# Editing a nanobody against a Sphingomonas STAS/SEC14 domain-containing protein

The target is a STAS/SEC14 domain-containing protein from Sphingomonas.

Target sequence: MRIEDPSFTVWIDDRHIIHIHAQGTWSAEIADRYWRAFGPFLEESRRHFGFAKVLVDRRGAPVMPPALIQAMREGILTHYRQNDWLALVVDSSPLKSQARQNYPLEHLEAFLSYDAALAWLTNA

Starting nanobody, numbered sequentially rather than by an antibody scheme: EVKLVESGGGLVQPGGSLRLSCAASGSISGFEFMGWYRQTPGKQRDLVADIDDRGNPDYGDSVKGRFTISRDNTKNTVYLQMNSLKPEDTAVYYCYGLSFSNEEYWGQGTQVTVSS

Co-folded model of the target and the binder:
Amino acid sequence: MRIEDPSFTVWIDDRHIIHIHAQGTWSAEIADRYWRAFGPFLEESRRHFGFAKVLVDRRGAPVMPPALIQAMREGILTHYRQNDWLALVVDSSPLKSQARQNYPLEHLEAFLSYDAALAWLTNA
Amino acid sequence: EVKLVESGGGLVQPGGSLRLSCAASGSISGFEFMGWYRQTPGKQRDLVADIDDRGNPDYGDSVKGRFTISRDNTKNTVYLQMNSLKPEDTAVYYCYGLSFSNEEYWGQGTQVTVSS
């Protein structure tokens, strides 16, 4: 499964890990389009593991305004389950800290390295 | 005042090993992240390794598999075990800490030189 949008790419690998690359400045419309596209991937990953494994690469993405941060937080609370695993890849340790504060999931971690995030999810 | 103090740098031959340590001094409740960055003259600091308060590590691509980061939360201390050292690992290594209040701290740096 693979979706290519001008603002995001979503795909699932042969280990059933969901990979997401987000780029550019997001509007509320883009975020809404993202969540609608994401549901089938969550179902596929959960069908395989009983929970979802998701890697989101935000490196190079612009800082999100507070309203978008809140919309993304609400989307995470709506679409993720507490036993799902979410790894975020960001550009700096302050951004890692912000991600851990903004997204209240039991299994959420932030990384500077894509490979570290993938390793963490593989061992989930 | 909170200070990060590195130790363990020095001169080593290619293929050798070094262990860096960094301890926080001063009044601080702890660090959300501690880690190591390195810098050669004329270049920006590059991530070597970073570790969160729960022990999840984060490695730069050039050191993965050769370096191991660990920390002792009770001592506010981070360690870097560097194995299979190469001449390109030669740099000043800076300890890094991010507090739970999102305050960044940097050490003074310790020189690591890998040369025959």

All structures and binding effects described here are computed predictions, not measurements.

## Trial 1: D50E

Is the binder predicted to bind better or worse after D50E? Better, so this variant replaces the starting design as the reference, the best design so far.

At this CDR2 position, both aspartate and glutamate hydrogen-bond to target S93 and form a salt bridge with target K96. The contacts alone do not explain the gain, though the longer glutamate may reach its partners more comfortably.

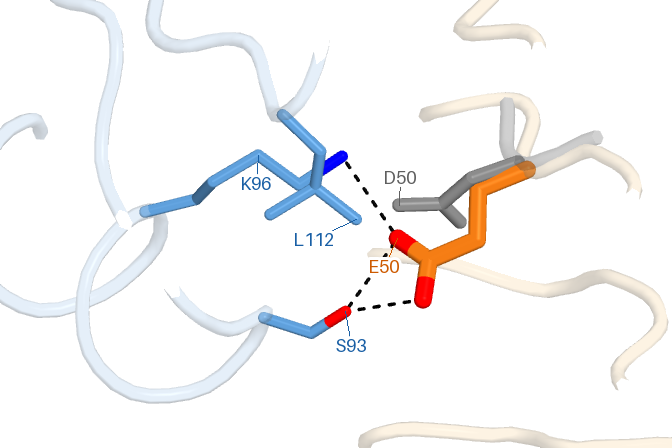
D50E beside target S93, K96 and L112, with the old side chain gray, the new one orange and target residues blue. These views use one predicted model apiece and draw its polar contacts as dashes; the description keeps to bonds found in a majority of the models.

## Trial 2: E50Q

If the E50Q variant were built, would it be expected to beat the reference? Probably not; it is predicted to fall far short, and E50 stays.

Binder E50 engages target S93 and K96, but with glutamine no reliable pose emerges. Glutamine is similar in size yet neutral, which suggests that the charge facing K96 matters.

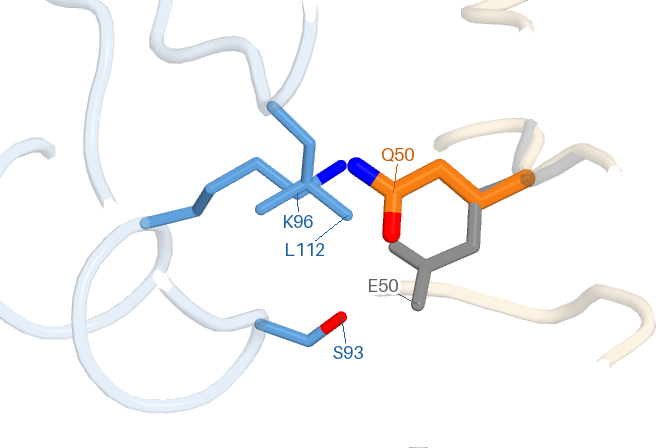
E50Q laid onto the earlier design's pose, near target S93, K96 and L112.

## Trial 3: D52N

Is the D52N variant predicted to bind less well than the reference? No, it should bind better, and N52 is carried forward.

In CDR2, D52 forms a salt bridge with target R100 but sits near the like charge of target E109. Asparagine gives up the bridge and hydrogen-bonds to E109. Relieving that repulsion seems to outweigh both the lost bridge and the lost packing of binder F33 on R100 and binder R54 on E109.

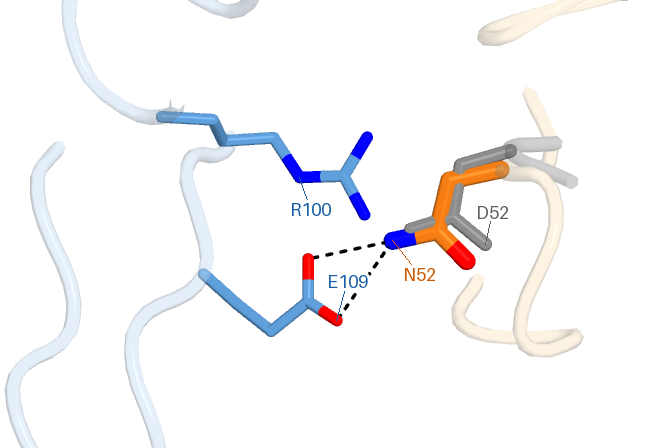
D52N with target R100 and E109.

## Trial 4: P57G and L98V

Would a variant with P57G and L98V be expected to bind better or worse than the reference? Far worse, so neither edit is kept.

CDR2 position 57 only grazes target F111 and A116 either way. In CDR3, L98 rests on target S93 and P94, whereas the shorter valine makes no lasting contact. Binder L47 and Y96 also lose their packing, although R54 gains some. Lost packing or a loop loosened by glycine could be responsible.

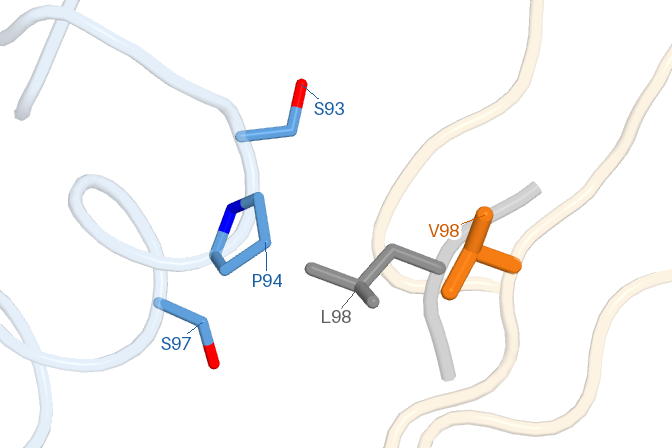
L98V near target S93, P94 and S97.

## Trial 5: N56R and N102D

If you tried N56R with N102D, what would you predict for binding? A large decline, and both edits are dropped.

CDR2's N56 hydrogen-bonds to target E109 and lies against F111; arginine trades both contacts for packing on W120. In CDR3, position 102 goes from brushing target P94 and S97 to hydrogen-bonding with S97. Arginine may fit its site poorly, but the two effects cannot be separated.

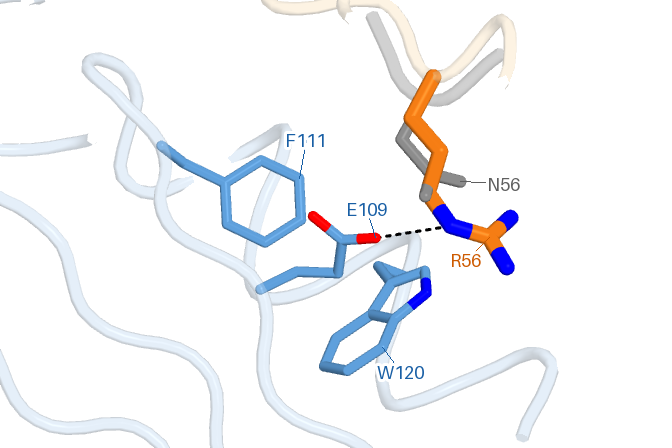
N56R among target E109, F111 and W120.

## Trial 6: F100Y

Does F100Y leave the target bound more firmly in the model? No, about as firmly, and the reference stands.

Either ring at this CDR3 position only skims target Q101, so the added hydroxyl probably has little to do. Elsewhere, binder F33 regains packing on target R100, and binder N56 loses its hydrogen bond to target E109.

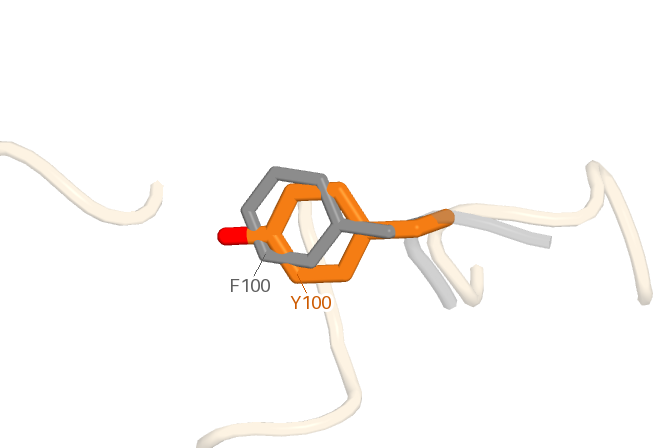
F100Y, with no target residue close enough to be drawn.

## Trial 7: F33L and Y59L

After F33L and Y59L, is predicted binding better or worse? Worse, so the pair is set aside.

CDR1's F33 packs on target K96 and S97, while leucine shifts to S93 and K96. CDR2 position 59 stays marginal, brushing target S113 and now A116. Binder L98 loses contact with S93, and binder R54 gains packing on target E109. Losing either aromatic ring could account for the decline.

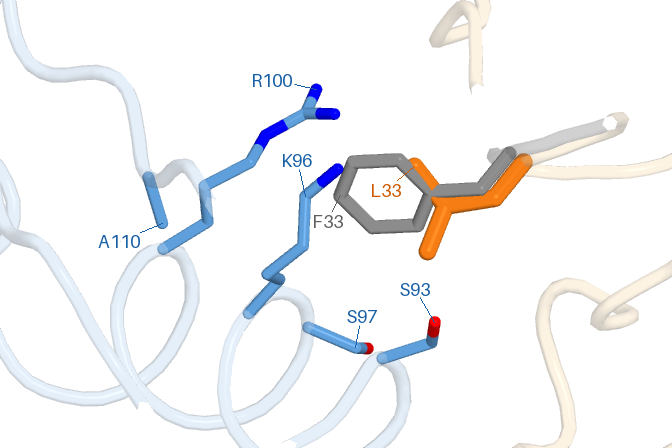
F33L with target S93, K96, S97, R100 and A110.

## Trial 8: E50D

Would an E50D variant be expected to outdo the reference? Probably not; it is predicted to fall short, and glutamate remains.

Aspartate keeps the salt bridge to target K96 but here misses the hydrogen bond to target S93. New contacts from binder F33 and Y59 apparently do not compensate. Together with trials 1 and 2, this suggests that both length and charge count.

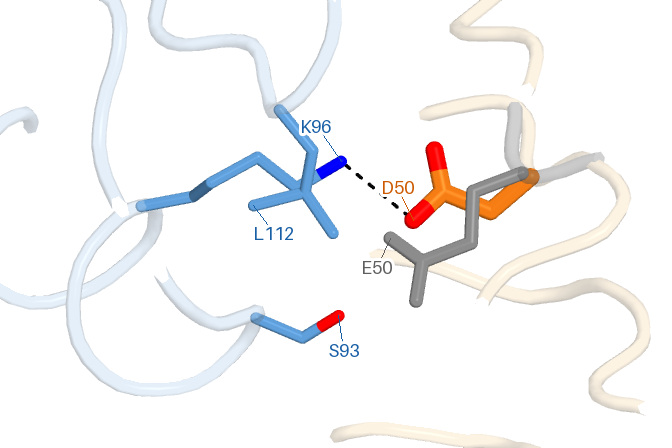
E50D beside target S93, K96 and L112.

## Trial 9: D58P

Is the D58P variant modelled to bind less well than the reference? Yes, far less well, so it is discarded.

CDR2's D58 forms a salt bridge with target K96, packs on F111 and L112, and hydrogen-bonds to the backbone of L112 and S113. With proline, the binder cannot be placed confidently. Proline lacks the carboxylate and may also distort the local backbone.

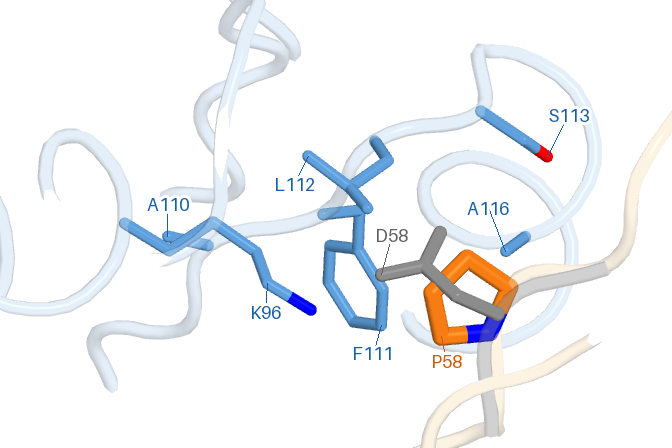
D58P laid onto the earlier design's pose, near target K96, F111, L112 and S113.

## Trial 10: Y96S

How is the Y96S variant predicted to bind, compared with the reference? Worse, so Y96 is retained.

Binder Y96, in CDR3, leans on target S93 in a helix. Serine makes no consistent contact, presumably because it is too short to span the gap.

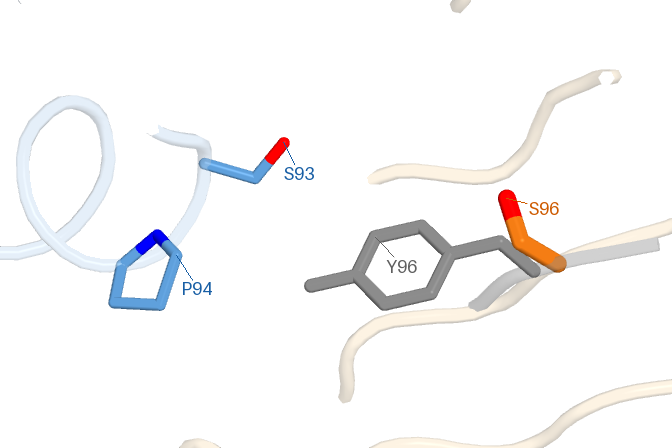
Y96S near target S93 and P94.

## Trial 11: R54D

What change in binding would you predict from R54D? A decline, and R54 stays.

This CDR2 arginine forms a salt bridge with target E109 while lying near the positive R100. Aspartate reverses matters, pairing with R100 and approaching the negative E109. As in trial 3, an acid near E109 seems to cost more than a bridge to R100 returns.

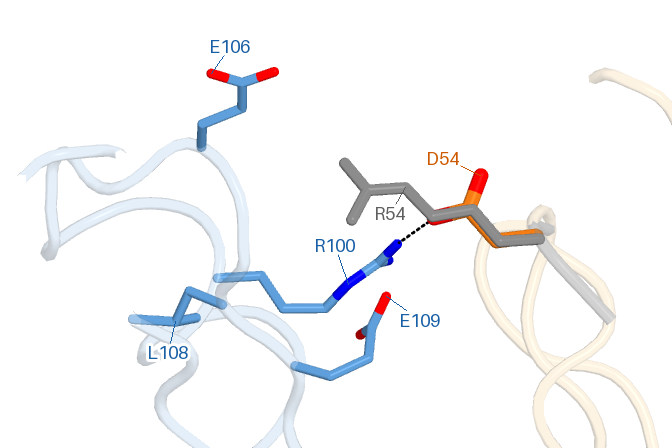
R54D with target R100, E106, L108 and E109.

## Trial 12: N56I and L98F

Are N56I and L98F together expected to hold the target more firmly? Yes, and this variant becomes the reference.

Isoleucine gives up N56's hydrogen bond to target E109 but packs on E109, F111 and W120, a partly aromatic patch that plausibly suits a nonpolar group. Phenylalanine at 98 covers target P94 and S97 instead of S93 and P94. Binder F33 adds packing on target S93 and R100, and the backbone of binder Y59 hydrogen-bonds to target S113. Broader packing may explain the gain, but neither edit can be credited alone.

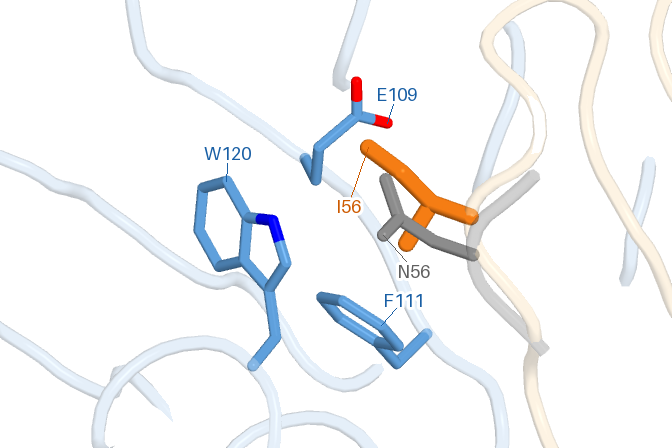
N56I among target E109, F111 and W120.

## Trial 13: I56L and Y96D

With I56L and Y96D, should the modelled binding be better or worse? Worse, so both are left behind.

Leucine touches the same three target residues as isoleucine, while aspartate loses binder Y96's contact with target S93. Binder Y59 and D61 lose hydrogen bonds to target S113, though binder R54 gains packing on E109. Trial 10 makes the missing tyrosine a plausible cause, without clearing leucine.

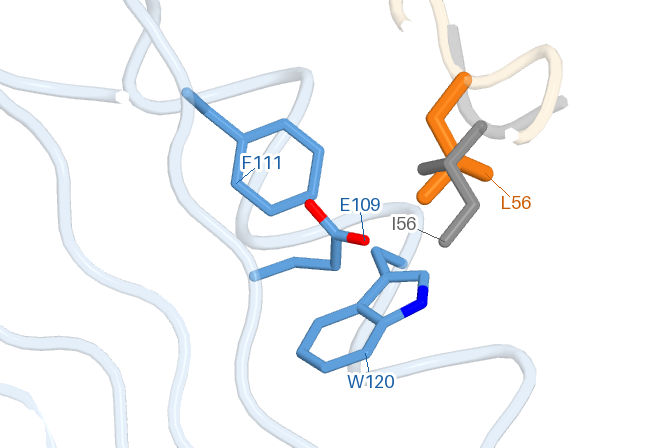
I56L among target E109, F111 and W120.

## Trial 14: N52H

Supposing N52H were made, would it be expected to beat the reference? Probably not; it is predicted to trail, and N52 is kept.

Histidine retains the hydrogen bond to target E109, packs against that residue, and adds hydrogen bonds to target K96 and the A110 backbone. These richer contacts do not explain the decline; the larger ring may be awkward to accommodate.

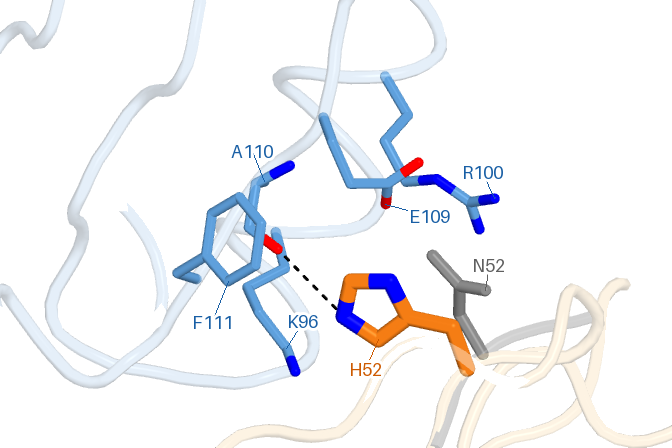
N52H with target K96, R100, E109, A110 and F111.

## Trial 15: D58T

Is the D58T variant predicted to bind more weakly than the reference? Yes, much more weakly, so D58 remains.

Threonine loses all of D58's contacts and packs only on target A116. Binder Y59 and D61 also let go of target S113, and binder F33 of S93, although binder Y96 gains a hydrogen bond to S93. A hydroxyl apparently cannot replace the carboxylate.

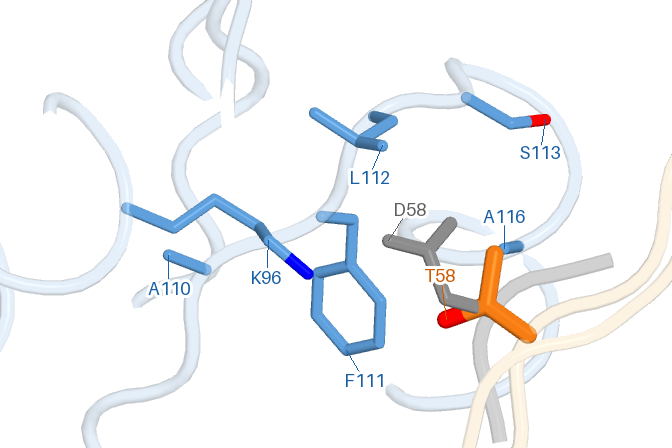
D58T near target K96, F111, L112, S113 and A116.

## Trial 16: D58I

Would D58I make predicted binding better or worse than the reference's? Far worse, and the reference is unchanged.

Isoleucine's side chain can neither pair with target K96 nor accept hydrogen bonds from the L112 and S113 backbone, and no trustworthy pose is found. With proline and threonine faring similarly, the missing carboxylate is the likely common cause.

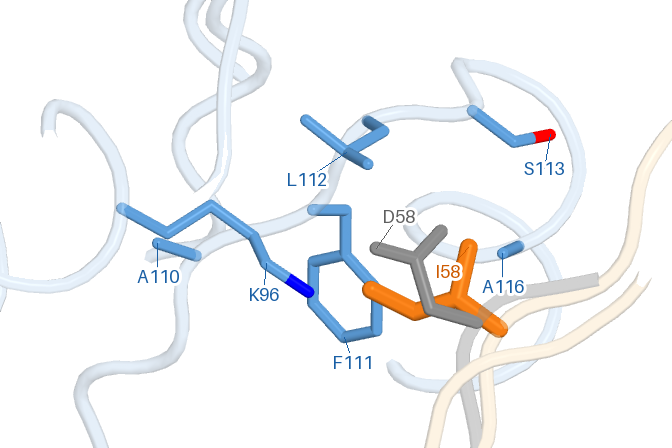
D58I laid onto the earlier design's pose, near target K96, F111, L112 and S113.

## What this target wants from a binder

The best design comes from trial 12 and carries D50E, D52N, N56I and L98F. It is predicted to bind far better than the start, with a confidently modelled interface.

Final sequence: EVKLVESGGGLVQPGGSLRLSCAASGSISGFEFMGWYRQTPGKQRDLVAEINDRGIPDYGDSVKGRFTISRDNTKNTVYLQMNSLKPEDTAVYYCYGFSFSNEEYWGQGTQVTVSS

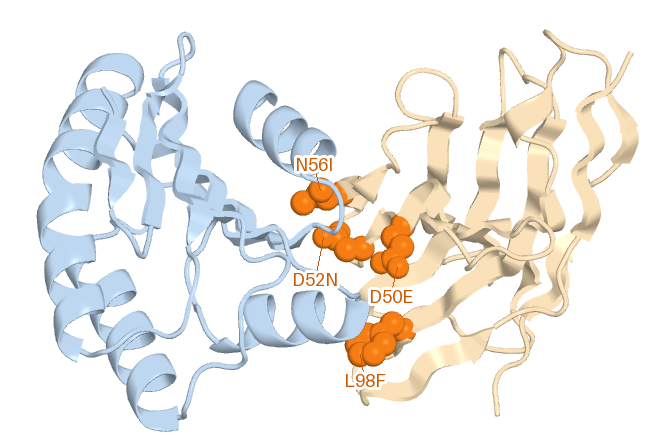
The whole final complex, with the target pale blue, the binder pale orange and side chains that differ from the start as orange spheres.

The predictions favor two CDR2 acids facing target K96: glutamate at 50, which also reaches S93, and aspartate at 58, which also grips the L112–S113 backbone. Near target E109, they favor a small neutral amide at binder 52 and arginine at 54. Binder E32 and D53 pair with target R100, and binder K64 with target D115, though these positions go untested.

Around these charges, the models prefer packing: binder I56 against target F111 and W120, and the aromatic binder residues F33, Y96 and F98 along the target helix from S93 to R100. The evidence for positions 33, 56 and 98 comes only from paired edits.

The predictions argue against removing either acid facing K96, placing an acid at 52 or 54, putting histidine at 52, or shrinking binder Y96. Extra contacts alone do not guarantee better predicted binding.